# Editing a minibinder against a DUF4065 domain-containing protein

The target is a DUF4065 domain-containing protein: MTKVEELGGLLKRIGIFNPELFESSFDDRLIFQKTVYLLQAFGLYLGYYFSWYIHGPYSTQLTRDGFALIDKYQEVPPVRFIEDEDEVLFREFHFFLGTRKNDADWLEILASLHFLKKLYPTEEKERIINKVMDKDPHFSRGICEEAWEYLKKFGLCNKK

The starting design is a 63-residue minibinder: MTEEERNELVTEAVKLIKEKGASFNEIPALLKEMGYSKEEIREVMIYVTIVLFLGIDDPSLVQ

Predicted complex (target, then binder):
Amino acid sequence: MTKVEELGGLLKRIGIFNPELFESSFDDRLIFQKTVYLLQAFGLYLGYYFSWYIHGPYSTQLTRDGFALIDKYQEVPPVRFIEDEDEVLFREFHFFLGTRKNDADWLEILASLHFLKKLYPTEEKERIINKVMDKDPHFSRGICEEAWEYLKKFGLCNKK
Amino acid sequence: MTEEERNELVTEAVKLIKEKGASFNEIPALLKEMGYSKEEIREVMIYVTIVLFLGIDDPSLVQ
């Protein structure tokens, strides 16, 4: 099973990838990027490298793999992790995404806050939120604070 | 399709999206009418996606 097929199998379990929309929907591509970023933030590493850009953490290789997945996705079976500990983390990750797994802005805020806290581990919450709002002024402080508390609830702002 | 031709298409597609308000689904349709293959269109759309997320104007800067 290829890396792209393994990615597809995990996405089948998450339920956010829409191959018929991926090429035409910027939000679908953004949701895809942030979902995989957050999966790796939970400790489920797939080998994607993310850098900071105008929409927060982004991986060009992940975009290439997402497009490669379009024609294969329907036939790819769901994939489970070999280790029980990783399966526990994955189920917790799925619960973390919750009902907002298709909310592009929410996921961008979560991923951006996590990335910046990891980059600036000694910065206070207020400073990290200011950086996210400076990047994208349409994100309100209220929603960013909600997202920060959500990350804390799941241990992402307090762990390496 | 050459890298130069792809980059020209990507540049024009990004201009249509940013400056003329074209939707993302209009770009593949236009490329299909121009005679490009499904594989060529996908290559263009990969690069369009990347340059928009990177916030750059020049597709030759994509690694």
């Amino acid at each position: 099973m290829t890396k792209v097929e393994e990615l597809g199998g995990l996405l089948k379990r998450i339920g956010i990838f829409n191959p018929e929309l991926f090429e035409s929907s910027f939000d679908d591509r953004l949701i895809f990027q942030k979902t995989v970023y957050l999966l790796q933030a939970f400790g489920l590493y797939l080998g994607y490298y993310f850098s900071w850009y105008i929409h927060g953490p982004y991986s060009t290789q992940l975009t290439r793999d997402g497009f490669a997945l379009i024609d294969k996705y329907q036939e790819v079976p769901p994939v489970r992790f070999i280790e029980d500990e990783d399966e526990v983390l994955f189920r917790e990750f799925h619960f973390f995404l919750g009902t907002r797994k298709n909310d592009a802005d929410w996921l961008e805020i979560l991923a951006s806050l996590h990335f910046l806290k990891k980059l600036y581990p000694t910065e206070e919450k207020e400073r990290i939120i200011n950086k996210v709002m400076d990047k994208d002024p349409h994100f309100s402080r209220g929603i960013c604070e909600e997202a920060w508390e959500y990350l804390k609830k799941f241990g992402l702002c307090n762990k390496k | 399709m050459t890298e130069e031709e792809r980059n020209e298409l990507v540049t024009e597609a990004v201009k249509l999206i940013k400056e003329k308000g074209a939707s993302f689904n209009e770009i593949p349709a236009l490329l299909k009418e121009m005679g490009y293959s499904k594989e060529e269109i996908r290559e263009v759309m990969i690069y369009v996606t990347i340059v928009l997320f990177l916030g750059i104007d020049d597709p030759s800067l994509v690694q």

The site combines the target's helical residues, including Glu23, Phe26, Arg29, Phe67 and Asp71, with loop residues such as Tyr53, His55 and Tyr58. The binder meets it mainly through its third helix, with help from its second.

All structures here, and all verdicts on binding, are computed rather than measured. Each step edits the working design, the best one so far.

## Step 1: T49E and I50W

The binder's Thr49 hydrogen-bonds to the target's Arg29 and touches Thr63, while its Ile50 rests on the target's Thr60 and Thr63. Do T49E and I50W make the binder less effective?

Prediction: Yes, much less effective. No reliable bound arrangement emerges. Larger side chains may crowd the surface around the target's Thr63, though neither edit can be blamed individually.

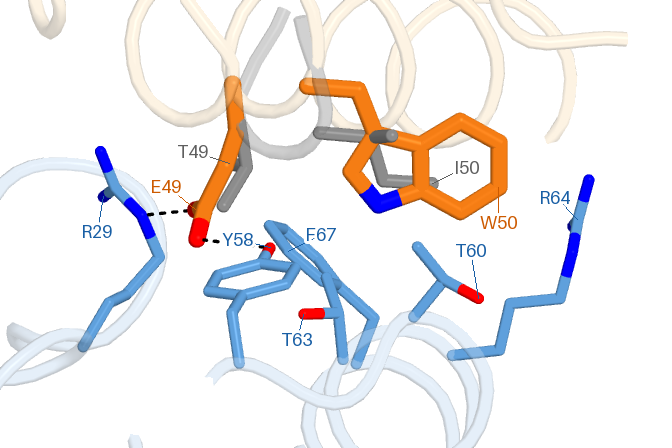
T49E and I50W near the target's Arg29, Thr60 and Thr63, with old side chains gray, new ones orange and target residues blue. Only one of the repeated predictions is pictured each time, with dashes for its possible hydrogen bonds; some don't hold up in repeat predictions, and the text doesn't count them.

## Step 2: I41H and F53Y

The binder's Ile41 only grazes the target's Glu23. Its Phe53 nestles among the target's Phe26, Arg29, Leu30, His55 and Tyr58. Are I41H and F53Y favourable or unfavourable?

Prediction: Unfavourable. His41 hydrogen-bonds to the target's Glu23, and the new tyrosine bonds to the target's Lys34 but leaves Arg29. Burying a hydroxyl may cost more than these bonds repay, but the two edits are entangled.

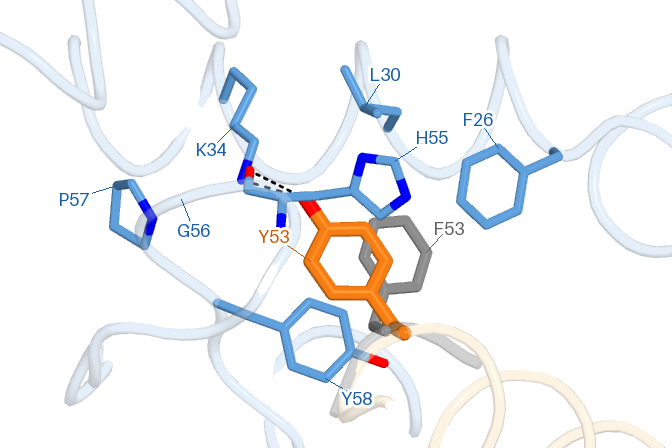
F53Y among the target's Phe26, Leu30, Lys34, His55 and Tyr58.

## Step 3: R42N and I50V

The binder's Arg42 forms salt bridges with the target's Glu23 and Asp71 and lies against Phe67 and Ile70. Its Ile50 covers the target's Thr60 and Thr63. Does the variant with R42N and I50V bind more tightly?

Prediction: No, binding is far weaker. The complex cannot be modelled with confidence. Asparagine lacks arginine's charge and reach, and valine offers less surface than isoleucine, so either could contribute.

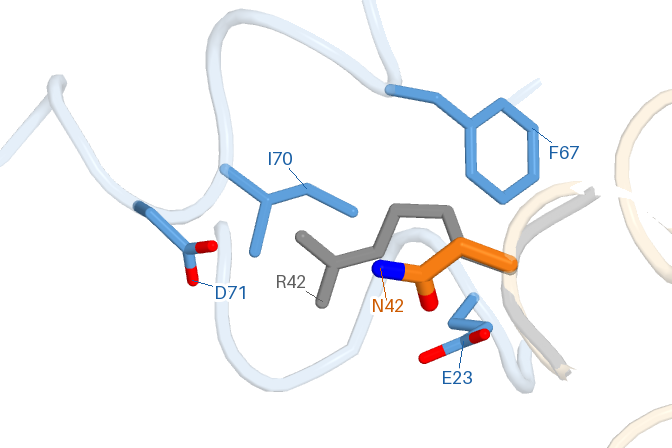
R42N beside the target's Glu23, Phe67, Ile70 and Asp71, with the designs superimposed.

## Step 4: F24L

On the binder's second helix, Phe24 leans against the target's Ser24 and Phe26. Does F24L strengthen the binder's hold?

Prediction: No, it weakens it greatly. The binder's placement becomes uncertain. Leucine is still hydrophobic, which suggests that a broad aromatic face matters here.

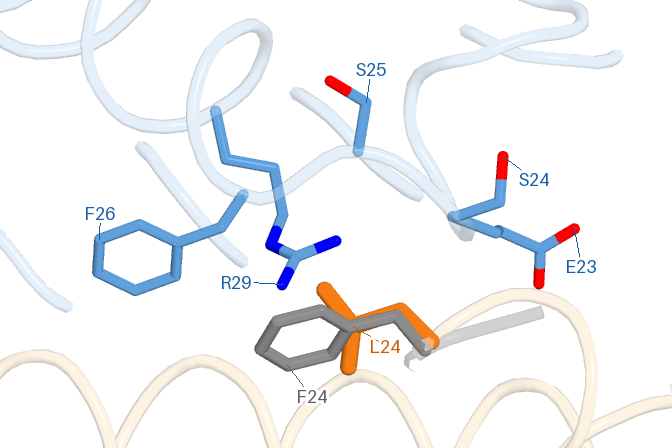
F24L near the target's Ser24, Ser25 and Phe26.

## Step 5: P28E and L54Q

The binder's Pro28 has no consistent target contact, and its Leu54 touches the target's Tyr53 and Tyr58. What is the effect of P28E and L54Q?

Prediction: Strongly positive, and both edits enter the working design. Gln54 keeps both tyrosine contacts, and the binder's Phe24 now reaches the target's Ser25. Yet Glu28 sits near the target's like-charged Glu23, and the binder's Arg42, Met45 and Ile50 lose some packing.

The contacts do not explain the gain. Removing proline may steady the second helix, or an amide may suit the tyrosines' polar edges.

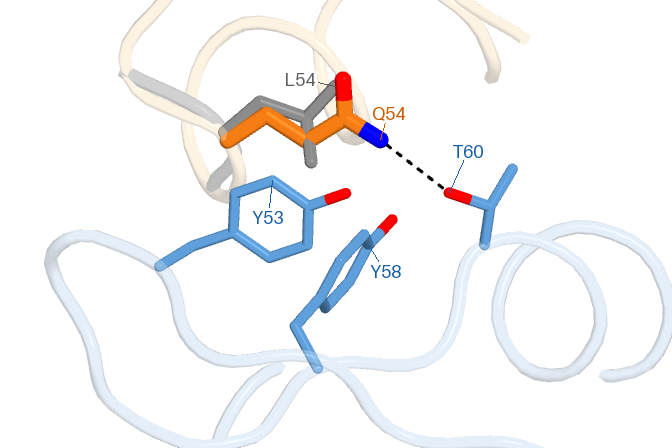
L54Q beside the target's Tyr53, Tyr58 and Thr60.

## Step 6: R42Y and I46F

The binder's Arg42 still bridges the target's Glu23 and Asp71, and its Ile46 touches the target's Arg64 and Phe67. Do R42Y and I46F strengthen, weaken or preserve binding?

Prediction: They weaken it severely, by this estimate. The binder docks differently, with Tyr42 against the target's Gln40, Tyr45 and Tyr49, and Phe46 against the target's Phe115 and Lys118. Lost charge, added bulk or both may dislodge it.

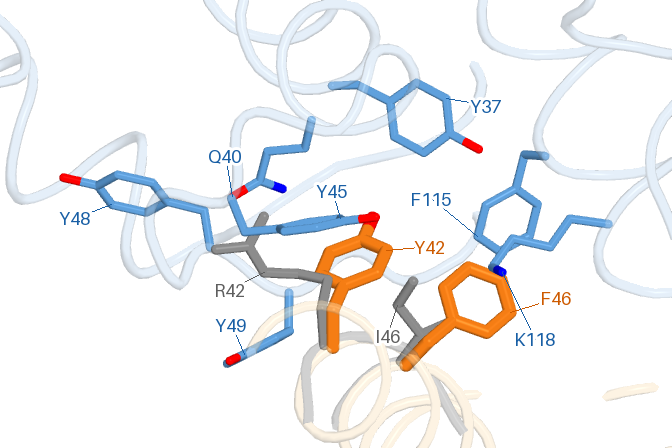
R42Y and I46F with the target's Gln40, Tyr45, Tyr49, Phe115 and Lys118, with the designs superimposed.

## Step 7: Q54E

The binder's Gln54 lies against the target's Tyr53 and Tyr58. Does Q54E make the binder less effective?

Prediction: Yes, less effective. Glu54 keeps those contacts and adds a hydrogen bond to the target's Thr60, but the binder's Tyr47 loses its bond to the target's Arg64. With shape nearly unchanged, the likely cost is partly shielding a charge from water.

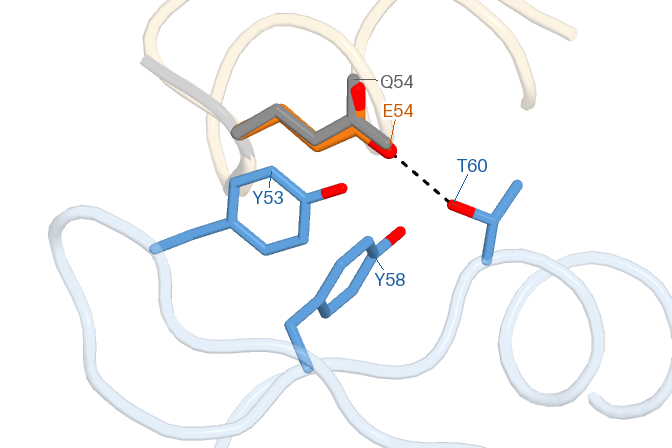
Q54E next to the target's Tyr53, Tyr58 and Thr60.

## Step 8: Q54F

Q54F puts an aromatic ring where the binder's glutamine meets the target's Tyr53 and Tyr58. Is it favourable or unfavourable?

Prediction: Highly unfavourable. No trustworthy complex is found. Stacking on tyrosines sounds attractive, but a rigid ring may not fit where leucine and glutamine do.

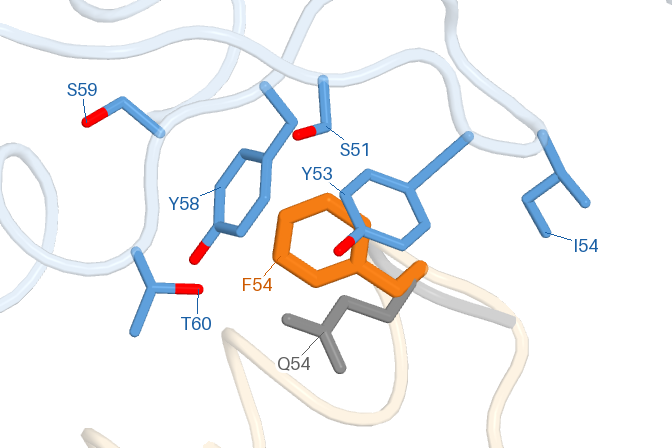
Q54F near the target's Tyr53, Tyr58 and Thr60, with the designs superimposed.

## Step 9: T49Y and Q54M

The binder's Thr49 bonds to the target's Arg29, and its Gln54 touches the target's Tyr53 and Tyr58. Does the variant with T49Y and Q54M bind more tightly?

Prediction: No, binding is much weaker. The binder finds no well-defined position. As in step 1, a larger residue replaces Thr49, hinting at limited room, though both steps include a second edit.

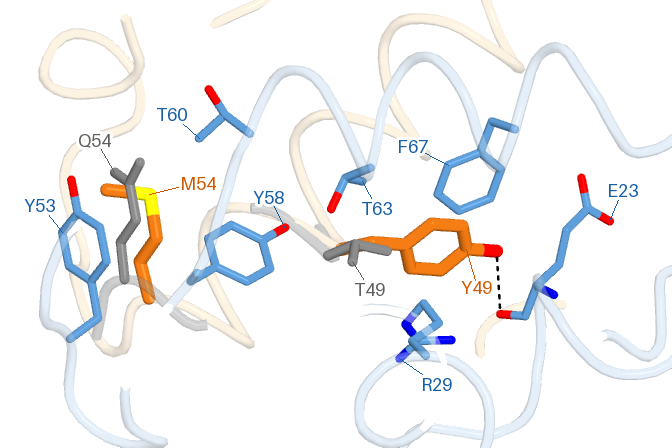
T49Y and Q54M with the target's Arg29, Tyr53, Tyr58 and Thr63.

## Step 10: R42L

The binder's Arg42 pairs with the target's Glu23 and Asp71 while brushing Phe67. Does R42L strengthen the binder's hold?

Prediction: No, it weakens it sharply. The docking is unreliable. Leucine could supply hydrophobic contact but no salt bridges, so this single edit points to arginine's charge and length, which asparagine and tyrosine also fail to reproduce.

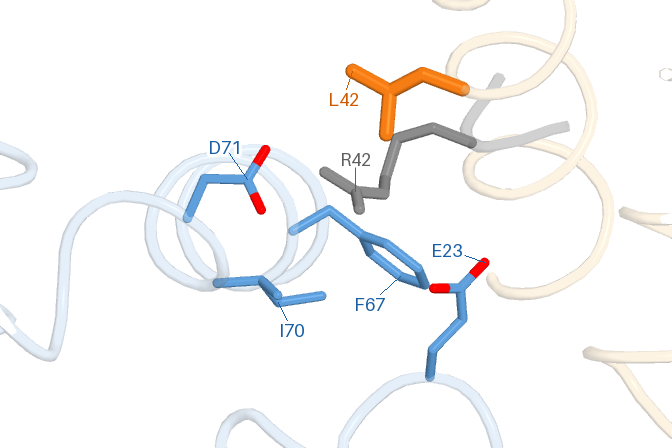
R42L facing the target's Glu23, Phe67 and Asp71.

## Step 11: F53Y

F53Y now comes alone, adding a hydroxyl to the binder ring held by the target's Phe26, Arg29, Leu30, His55 and Tyr58. What is its effect?

Prediction: Strongly negative. The model offers no dependable binding arrangement. The pocket seems poorly suited to the extra length and polarity, in keeping with step 2.

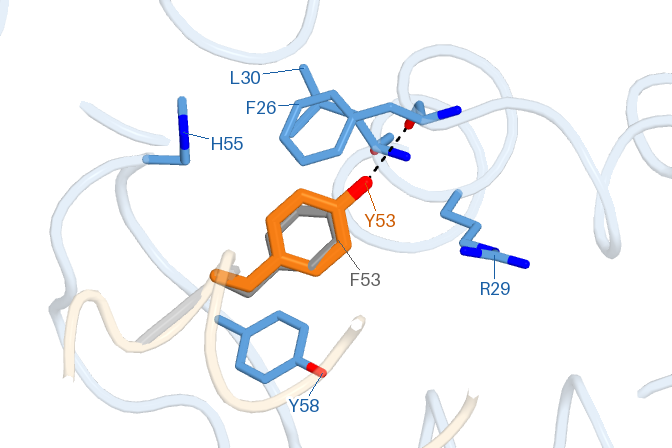
F53Y among the target's Phe26, Arg29, Leu30, His55 and Tyr58.

## Step 12: F24W

The binder's Phe24 now spans the target's Ser24, Ser25, Phe26 and Arg29. Does F24W strengthen, weaken or preserve binding?

Prediction: It roughly preserves it, by this estimate. Trp24 keeps the target's Ser24 and Arg29 but gives up Ser25 and Phe26. Another aromatic face apparently serves where leucine does not. With no clear gain, Phe24 stays.

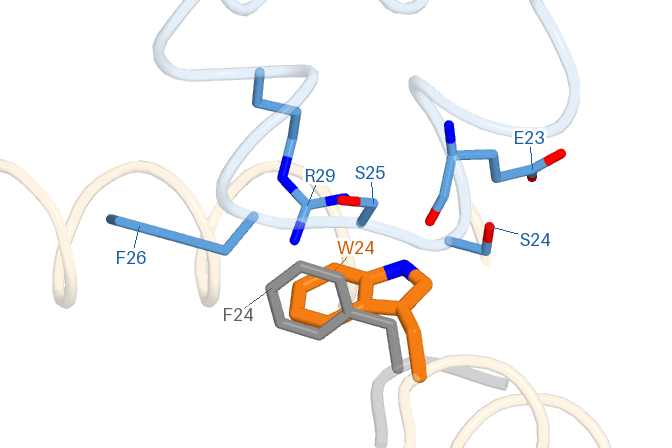
F24W beside the target's Ser24, Ser25, Phe26 and Arg29.

## Step 13: E28M

The binder's Glu28 lies close to the target's Glu23, and both are negatively charged. Does E28M make the binder less effective?

Prediction: No, more effective, and Met28 joins the working design. It rests against the target's Glu23, and the binder's Arg42 regains contact with the target's Ile70. A neutral, flexible chain probably removes repulsion while adding packing.

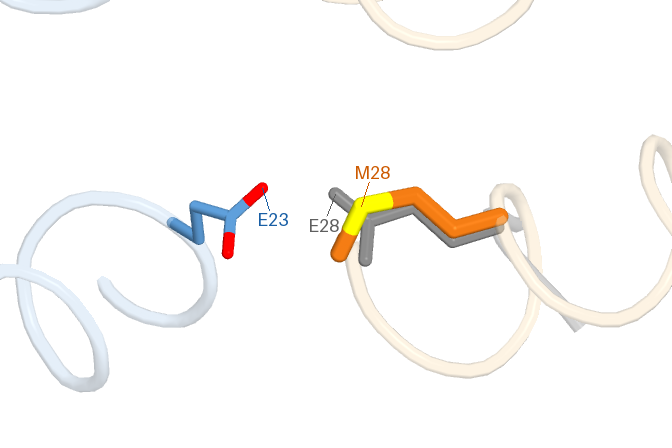
E28M next to the target's Glu23.

## Step 14: F24K and F53W

The binder's Phe24 covers the target's Ser24, Ser25, Phe26 and Arg29, and its Phe53 fills the pocket by the target's Leu30, His55 and Tyr58. Are F24K and F53W favourable or unfavourable?

Prediction: Very unfavourable. No convincing complex results. Lysine swaps a ring for positive charge near the target's Arg29, and tryptophan may overfill the pocket; their effects cannot be separated.

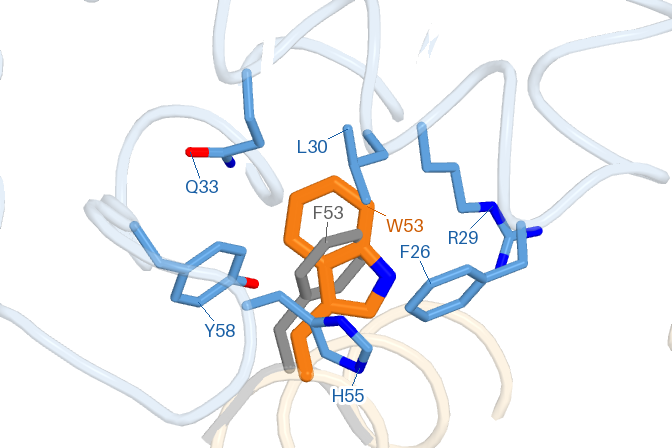
F53W near the target's Phe26, Leu30, His55 and Tyr58, with the designs superimposed.

## Step 15: F53L

F53L puts a smaller, branched side chain where the binder's ring meets the target's Phe26, Arg29, Leu30, His55 and Tyr58. Does this variant bind more tightly?

Prediction: No, binding is far weaker. The binder cannot be placed reliably. Hydrophobicity alone seems insufficient, perhaps because leucine cannot match a flat ring's fit against aromatic walls.

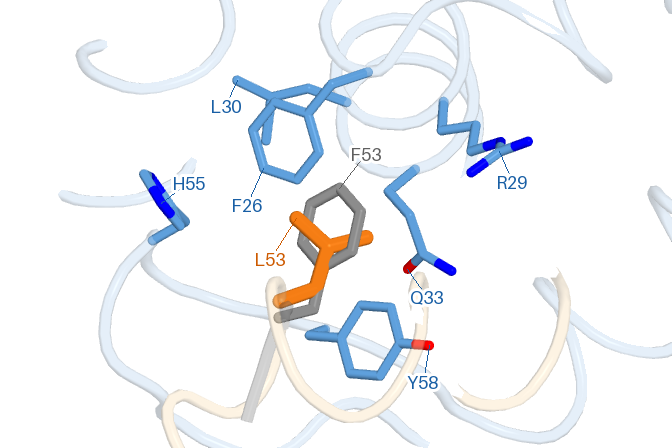
F53L amid the target's Phe26, Arg29, Leu30, His55 and Tyr58.

## Step 16: F53Y with Met28 in place

The binder's Phe53 occupies the same target pocket, but the working design now carries Met28. Does F53Y strengthen the hold in this setting?

Prediction: No, it weakens it greatly. The hydroxyl bonds to the backbone of the target's Phe26 and Leu30, while the binder's Phe24 loses the target's Ser25 and Phe26, and its Met45 loses the target's Phe67. Accommodating the hydroxyl appears to disturb packing elsewhere.

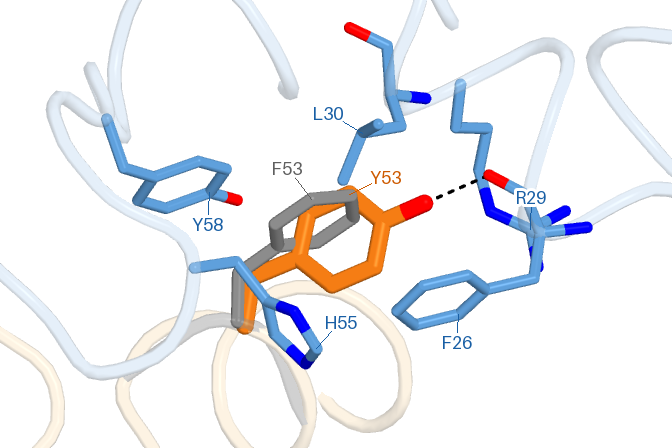
F53Y with the target's Phe26, Arg29, Leu30, His55 and Tyr58.

## Step 17: M28R

The binder's Met28 lies against the target's Glu23. What is the effect of M28R?

Prediction: Strongly negative. Arg28 forms a salt bridge with the target's Glu23, while the binder's Phe24 loses the target's Ser25. These contacts hardly explain so large a drop. Arg28 might compete with the binder's Arg42 for Glu23; either way, neutral methionine fares better than both charged residues.

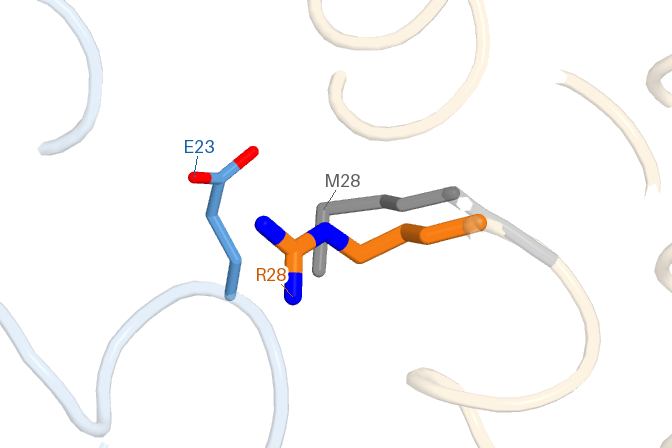
M28R beside the target's Glu23.

## What this target wants

The best design comes from step 13 and differs from the start by P28M and L54Q: MTEEERNELVTEAVKLIKEKGASFNEIMALLKEMGYSKEEIREVMIYVTIVLFQGIDDPSLVQ

Its interface is confidently modelled, and it is predicted to bind far better than the starting design.

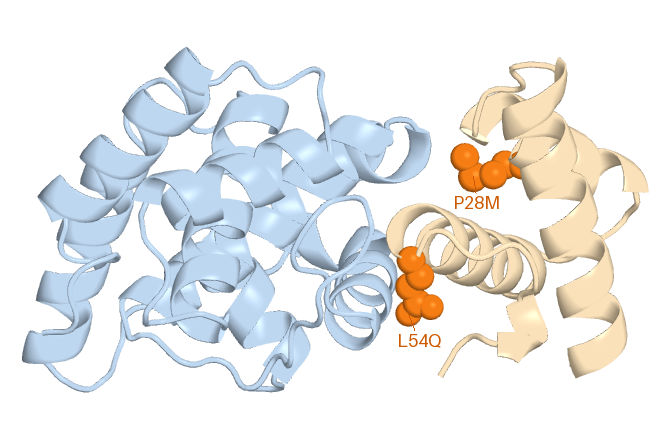
The final complex, with the target pale blue, the binder pale orange and side chains that differ from the start as orange spheres.

The predictions favor three binder anchors. Position 53 wants phenylalanine in the pocket around the target's Phe26, Leu30, His55 and Tyr58; tyrosine and leucine fare badly. Position 42 wants arginine between the target's Glu23 and Asp71. Position 24 wants an aromatic ring, phenylalanine or tryptophan, over the target's Ser24 and Arg29.

Around these anchors, the predictions favor neutral, flexible side chains: methionine at binder position 28, and glutamine over glutamate or phenylalanine at 54. The binder's Ile46, Thr49 and Ile50 are best kept, although they were changed only alongside other edits. Avoid adding bulk along the third helix, or trading a close fit for a new hydrogen bond or salt bridge, since such bonds repeatedly appear in designs predicted to bind more weakly.